# Tuning a nanobody against a clostridial DUF3783 domain

The surface this nanobody covers on its target, a DUF3783 domain-containing protein from Clostridia, is a short strand flanked by helices and loops. It mixes hydrophobic side chains with acidic and basic ones.

Target sequence: MGKKVLLYEFKGIRLGQVHKALEKLPFEIRVVERQEYWMTLGYLAGLEGSPALGKRYDGPGMEQEMVVFAGFVGDDIDKTLKAFRENGLAGVGLKAVLTETNKNWNSLQLFEELKKEHAQMHGK

Starting nanobody (VHH): QLQLVESGGGLVQAGGSLRLSCTASGSTVYMGWFRQGPGKEREFVAYILVDSGSTYYADSVKGRFTISRDNAKNTLYLQMNSLKSEDTAVYYCAAHGLVITDDPVWGKGTRVTVSS

Predicted structure:
């Protein structure tokens, strides 16, 4: 299974920073387009058996950057977090790994759940 | 707030076995073990994805260590067999919830000493 990094709402210089951060790591980068937000995360990550089913999304974009790590093993998370810190990306708050549970969610569902957990971690 | 409590460290002869435990006070998606040997940086040992049970190991421990989890007790285990002197370290439990942050939740650590 390939290692992928799904990127949401990174624009211009910020997208360039991610490419630089990950350039020496064996990860495939996929920029998820807004019209794809209804597709399952498993499909976007290229998991076999995940359907390519979903409506085109015509609503607004997300209000902040999000990253999904798929197929990560060993110290991949630690190496990626270090690379992000070294490349000006420490402020990206919404990061998740693809799981057996969330592979069946769409990107908007994940975004809302990450925002809830992130807010709880920082107190209201 | 998520908290982790380790136990099970101690002194053991080379070739021996030891089991570490880590109990989490809240929901986790990703749990793992790290260790820091004398004069060394903290290094990855093993992790488990909570809902799939998929496990991953550092090469230095593969075949000797087994990570597992008791979902009902929200407790992570590390079974360490065929221990070597280079396994001497403080072992730390680490966990993430749904959000992966730069700084996982860490336990306080449990000390393992392997003597010859």
């Amino acid at each position: 299974m390939g290692k992928k990094v799904l990127l949401y709402e990174f624009k211009g210089i910020r997208l360039g920073q991610v490419h630089k951060a990950l350039e020496k790591l064996p990860f495939e980068i996929r920029v998820v387009e807004r019209q794809e937000y209804w597709m399952t995360l498993g499909y976007l990550a290229g998991l076999e058996g995940s359907p390519a089913l979903g409506k085109r999304y015509d609503g607004p974009g997300m209000e902040q950057e999000m990253v999904v790590f798929a197929g990560f093993v060993g110290d991949d998370i630690d190496k990626t977090l270090k690379a992000f810190r070294e490349n000006g990306l420490a402020g990206v708050g919404l990061k998740a790994v693809l799981t057996e549970t969330n592979k069946n969610w769409n990107s908007l569902q994940l975004f809302e759940e990450l925002k809830k957990e992130h807010a709880q971690m920082h107190g209201k | 707030q998520l908290q982790l409590v380790e136990s099970g460290g101690g002194l053991v002869q080379a070739g021996g076995s030891l089991r570490l435990s880590c109990t989490a006070s809240g929901s986790t998606v990703y749990m793992g073990w790290f260790r820091q040997g004398p004069g060394k940086e903290r290094e990855f040992v093993a992790y488990i994805l909570v809902d799939s049970g998929s496990t991953y190991y550092a090469d230095s421990v593969k075949g000797r260590f087994t990570i597992s989890r008791d979902n009902a007790k929200n407790t992570l285990y590390l079974q360490m067999n065929s221990l070597k002197s280079e396994d001497t370290a403080v072992y730390y439990c680490a966990a993430h919830g749904l959000v992966i942050t730069d700084d996982p939740v860490w336990g306080k650590g449990t000390r393992v000493t392997v003597s010859s």

Numbering is sequential along each chain and follows no antibody scheme. At the start, binder residues 98 to 101, in CDR3, lie against the target strand at Lys95 to Val97 and the helix carrying Glu113 to His122. Binder Tyr30, Tyr47 and Tyr56 cover target Val73, Gly74 and Ile77, while binder Asp51 meets the loop after the strand.

All the structures and effects on binding described here are computed, not measured.

## I100N

This candidate scores far below the starting design, which is the first baseline. Binder Ile100 rests against target Leu81, Lys95, Ala96 and Val97, and forms a backbone-to-backbone hydrogen bond with Lys95. Asparagine yields no reliable pose, so its contacts are unknown, but a polar amide probably suits this largely nonpolar site poorly. Ile100 stays.

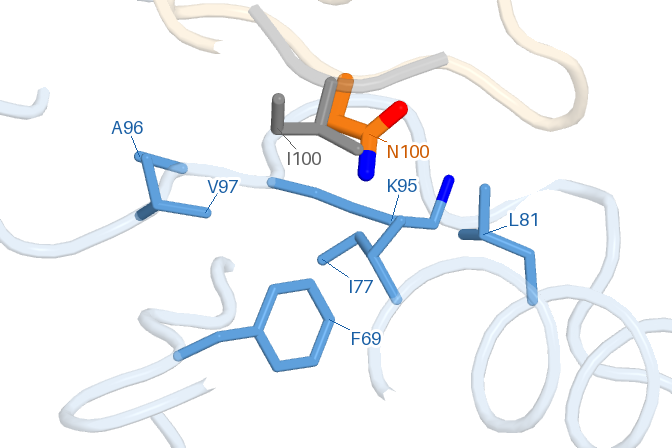
I100N near target Leu81, Lys95, Ala96 and Val97, with the old side chain in gray, the new one in orange and target residues in blue. Dashes in these pictures mark polar contacts in a single prediction; only those that persist from model to model count as bonds in the text.

## L98K

Lysine at binder position 98 is expected to help. The leucine contacts target Trp105, Leu110, Glu113 and Leu114. Lysine trades that packing for a salt bridge with Glu113 and lies along target Glu117, keeping its backbone hydrogen bond to that residue. Binder Asp102 also gains contacts with target Arg85 and Ala90.

A positive charge beside two glutamates appears to be worth more than the hydrophobic contacts it replaces. L98K joins the baseline.

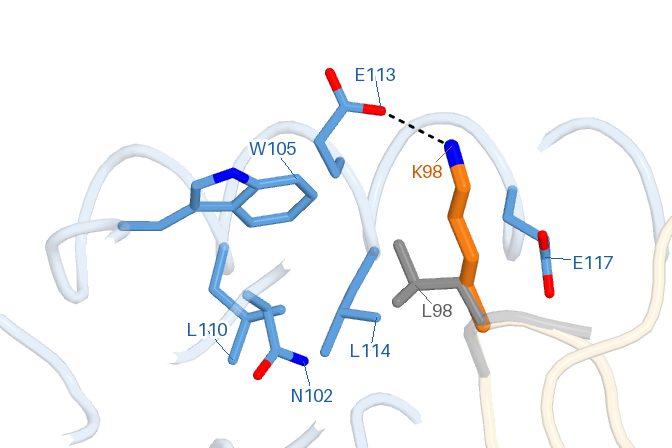
L98K with target Trp105, Leu110, Glu113, Leu114 and Glu117.

## I100Y

Tyrosine is expected to hurt badly, and the model cannot place this candidate with confidence. The baseline's Ile100 fits between target Leu81 and the strand, with its backbone bonded to target Lys95. A large ring tipped with a hydroxyl may be too bulky or too polar there. Together with the asparagine result, this suggests a site for a compact hydrophobic group, and the isoleucine is retained.

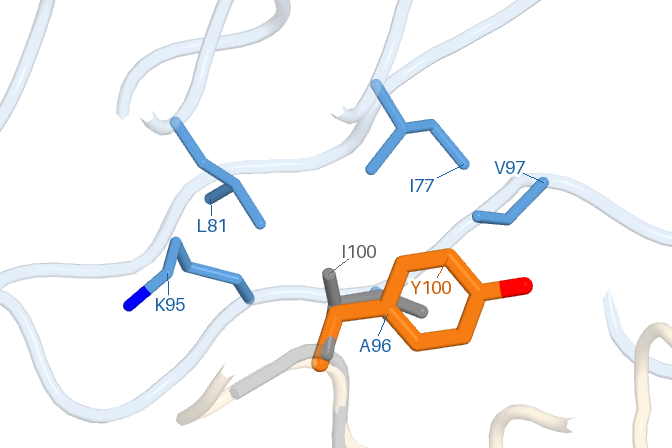
I100Y beside target Ile77, Leu81 and Lys95 to Val97.

## V99L

The leucine candidate scores about level with the baseline. Binder Val99 touches target Leu114, Glu117 and His118 and makes a backbone hydrogen bond to Glu117. Leucine preserves all this and also reaches target Leu94.

Meanwhile, binder Lys98 loses its packing against Glu117, and binder Ile100 and Asp102 each lose a backbone hydrogen bond, to target Lys95 and Arg85 respectively. The extra reach brings no net gain, so Val99 stays.

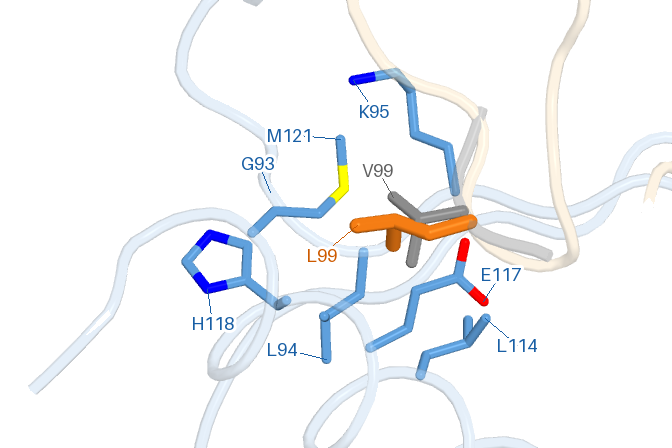
V99L among target Leu94, Leu114, Glu117, His118 and Met121.

## T101E

With glutamate at binder position 101, the design scores above the baseline. Threonine there contacts only target Met121. Glutamate keeps that contact and adds a hydrogen bond to target His122, while binder Asp102 gains one to the backbone of target Gly91.

The longer side chain plausibly does two jobs, laying its methylenes against the methionine and offering its carboxylate to the histidine. The baseline becomes L98K/T101E.

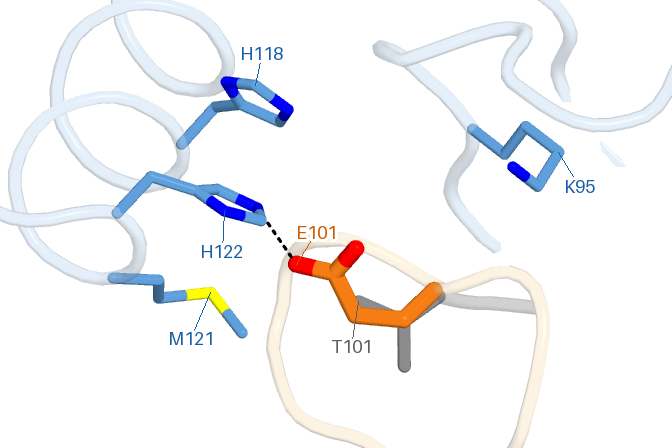
T101E with target Lys95, His118, Met121 and His122.

## V99L on L98K/T101E

On the updated baseline, leucine is again expected to make little difference. It keeps valine's contacts with target Leu114, Glu117 and His118 and adds Leu94 and Met121. Nothing is lost elsewhere this time, which suggests that valine already supplies the packing that matters here. The change is not carried forward.

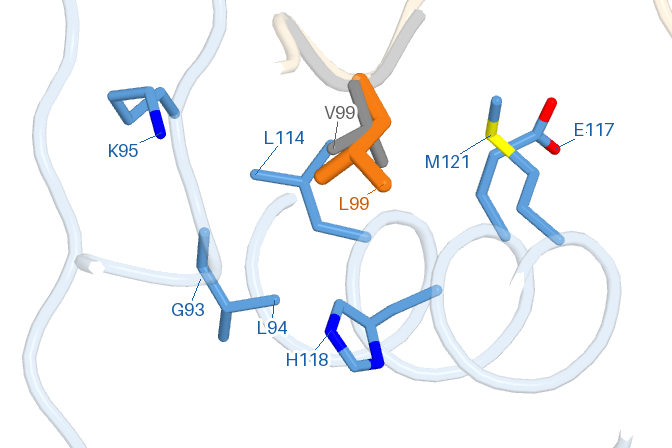
V99L alongside target Leu94, Leu114, Glu117, His118 and Met121.

## D51E

Lengthening binder Asp51 to glutamate leaves the prediction essentially unchanged. Aspartate sits against target Glu100 and hydrogen bonds to the backbones of target Glu100 and Thr101, as well as to that threonine's side chain. Glutamate keeps everything except the Glu100 backbone bond, while binder Tyr30 and Tyr47 shift their contacts toward target Ile77 and Asp78. Either carboxylate seems able to hold this loop, and Asp51 remains.

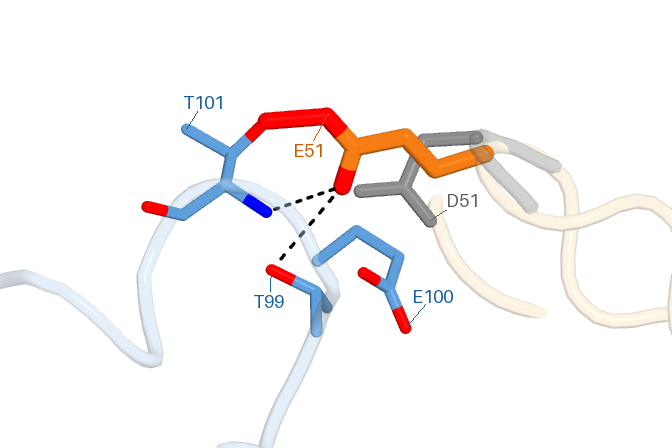
D51E at target Thr99, Glu100 and Thr101.

## D103E

This candidate ties, more or less, with the baseline. Binder Asp103 forms a salt bridge with target Arg85, and glutamate forms the same one. Binder Asp51 also picks up a contact with target Thr99. A flexible arginine can presumably accommodate either length of acid. Asp103 is kept.

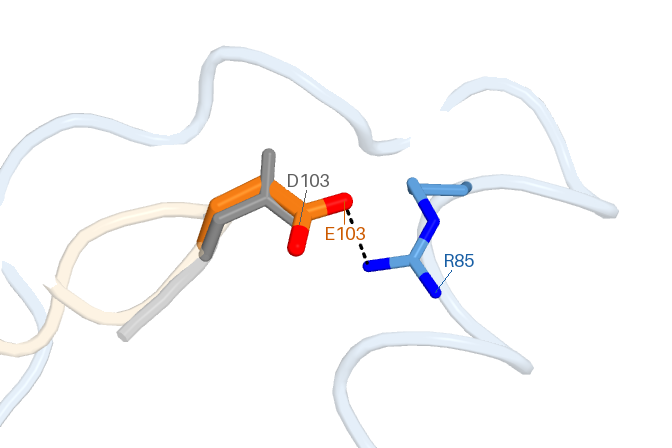
D103E next to target Arg85.

## S52R

Arginine at binder position 52 is expected neither to help nor to hurt. Like the serine, it touches target Glu100, and despite the opposite charges no salt bridge appears. Elsewhere, binder Tyr30 gains contact with target Ile77, and binder Tyr47 exchanges packing on target Val73 for a hydrogen bond to Asp78. Ser52 stays.

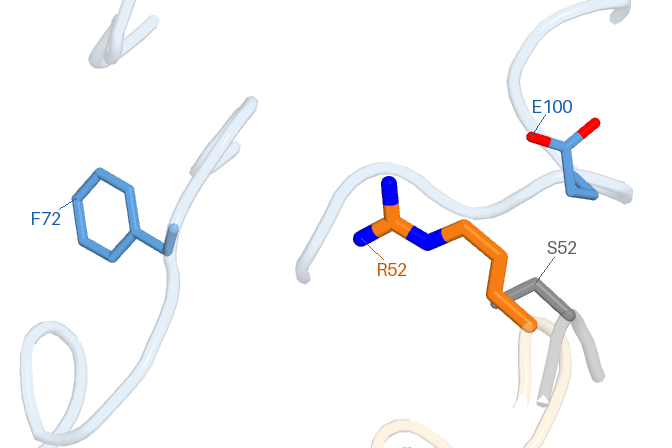
S52R with target Phe72 and Glu100.

## E101V

Valine in place of binder Glu101 scores below the baseline. It still meets target Met121, but its side chain cannot hydrogen bond to target His122. Other contacts rearrange too, with binder Phe44 and His96 leaving target Gly74 and Ile77. The missing histidine bond is the simplest explanation, though those shifts may contribute. Glu101 is retained.

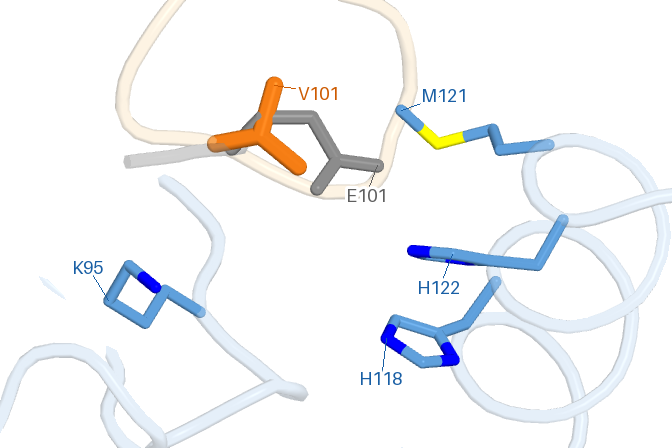
E101V near target His118, Met121 and His122.

## S52K

The prediction hardly moves with lysine at binder position 52. Serine lies against target Glu100, whereas lysine only grazes it, and binder Tyr30 and Tyr47 shift as they do with arginine. Neither basic residue pairs with this glutamate, so a nearby opposite charge does not by itself ensure a salt bridge. The baseline keeps its serine.

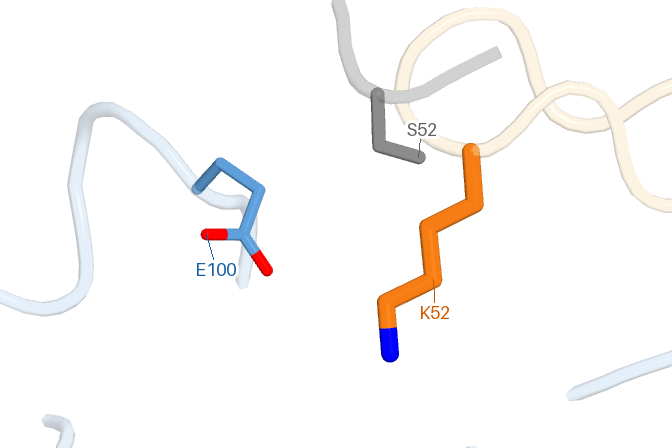
S52K beside target Glu100.

## Y56H

Histidine scores about the same as binder Tyr56. The tyrosine leans on target Val73, and the smaller ring contacts both Val73 and Gly74. This part of the loop seems to accept either flat side chain, and the change is not adopted.

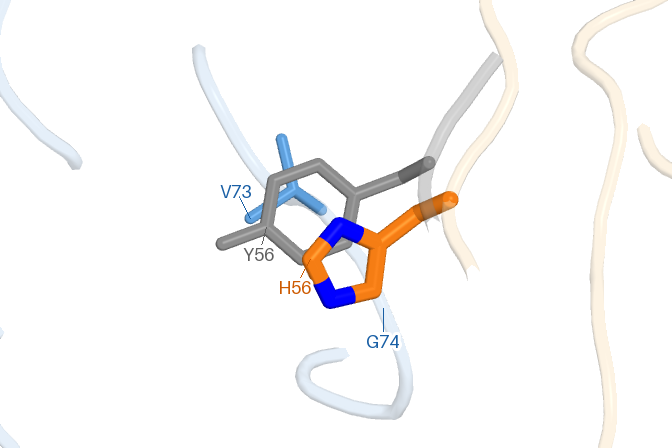
Y56H against target Val73 and Gly74.

## E101I

This change drops the design far below the baseline. Isoleucine cannot reproduce the hydrogen bond from binder Glu101 to target His122, and without a trustworthy pose it is unclear whether it even reaches target Met121. As with valine, a branched hydrocarbon looks a poor substitute for the carboxylate, but the contacts do not explain why the penalty is so much larger. Glu101 stays.

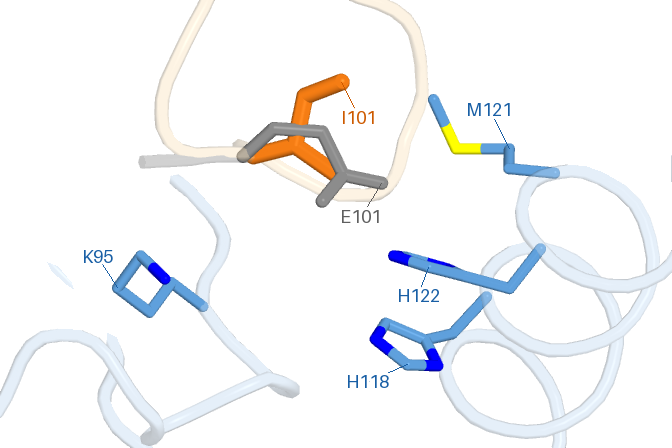
E101I with target Lys95, His118, Met121 and His122.

## E101N

Asparagine is also expected to hurt. Where binder Glu101 engages target Met121 and His122, asparagine only skims them, along with target Leu81, Lys95 and His118. Binder Phe44, Tyr47 and His96 lose contacts, while Tyr30 and Asp51 gain some. Polarity alone seems insufficient, so glutamate's reach, its charge or both probably matter. The baseline stands.

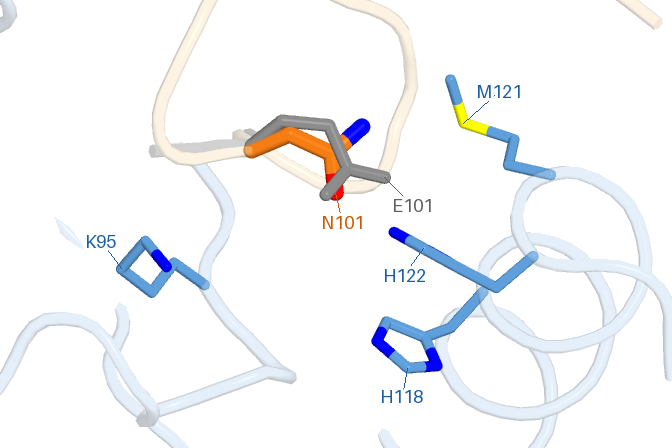
E101N among target Lys95, His118, Met121 and His122.

## V99D

Aspartate at binder position 99 scores far below the baseline, and no dependable bound structure emerges. Valine nestles against target Leu114, Glu117 and His118. In the same place, aspartate would partly bury a negative charge beside Glu117, a likely cost in both desolvation and repulsion. That reading also fits the tolerance for leucine. Val99 is kept.

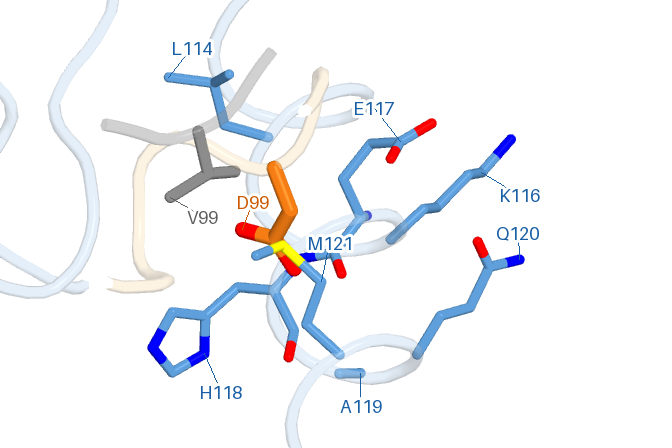
V99D laid onto the earlier design's pose, with target Leu114, Glu117, His118 and Met121.

## D51N

Turning binder Asp51 into its amide is expected to hurt. Asparagine still touches target Glu100 but loses the hydrogen bonds to target Glu100 and Thr101. Binder Tyr56 and His96 also lose packing, although Tyr30 gains some.

A carboxylate accepts hydrogen bonds at both oxygens, which suits a loop presenting backbone NH groups and a hydroxyl. Since glutamate is tolerated, the acid group appears to matter more than its exact length. Asp51 remains.

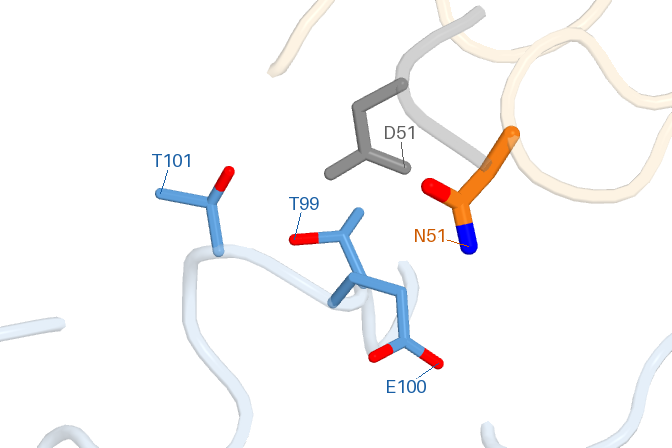
D51N at target Thr99, Glu100 and Thr101.

## Y30R

Arginine at binder position 30 scores far above the baseline. The tyrosine hydrogen bonds to the backbone of target Gly74, whereas arginine lies against target Ile77 and forms a salt bridge with Asp78. Nearby, binder Ser54 gains contacts with target Val73 and Gly74 as binder Phe44 and Tyr47 lose theirs, and binder Asp51 reaches target Thr99.

Tyrosine also touches Ile77 in several candidates that bring no gain, so the salt bridge is the likelier cause, perhaps aided by the rearrangement. Y30R is carried forward.

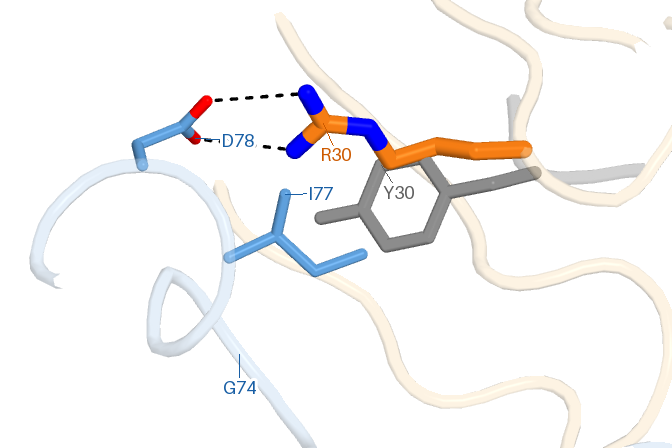
Y30R with target Gly74, Ile77 and Asp78.

## Y30R/L98K/T101E and what this target wants

The best design overall is Y30R/L98K/T101E, which scores far above the start and has a confidently predicted interface.

Final sequence: QLQLVESGGGLVQAGGSLRLSCTASGSTVRMGWFRQGPGKEREFVAYILVDSGSTYYADSVKGRFTISRDNAKNTLYLQMNSLKSEDTAVYYCAAHGKVIEDDPVWGKGTRVTVSS

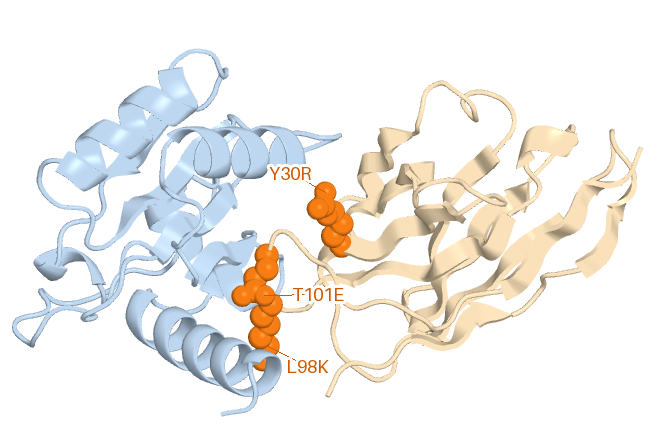
The whole final complex, with the target in pale blue, the binder in pale orange and the Y30R/L98K/T101E side chains as orange spheres.

The predictions favor a compact hydrophobic center. Binder position 100 does best with isoleucine, set against target Leu81 and the strand and bonded through its backbone to target Lys95. Binder position 99 takes valine or leucine against the helix.

Around that center, they favor charged side chains that reach specific partners. In the final model, binder Arg30 pairs with target Asp78, binder Lys98 with target Glu113, and binder Glu101 hydrogen bonds to target His118 and His122. An acid at binder position 51 holds the loop around target Glu100. Binder Asp102 also bridges to target Arg85, though no candidate tests its contribution.

The changes tried at binder positions 52, 56 and 103 make little predicted difference. The ones to avoid, by these predictions, are asparagine or a bulky tyrosine at 100, aspartate at 99, and neutral replacements for the acids at 51 and 101.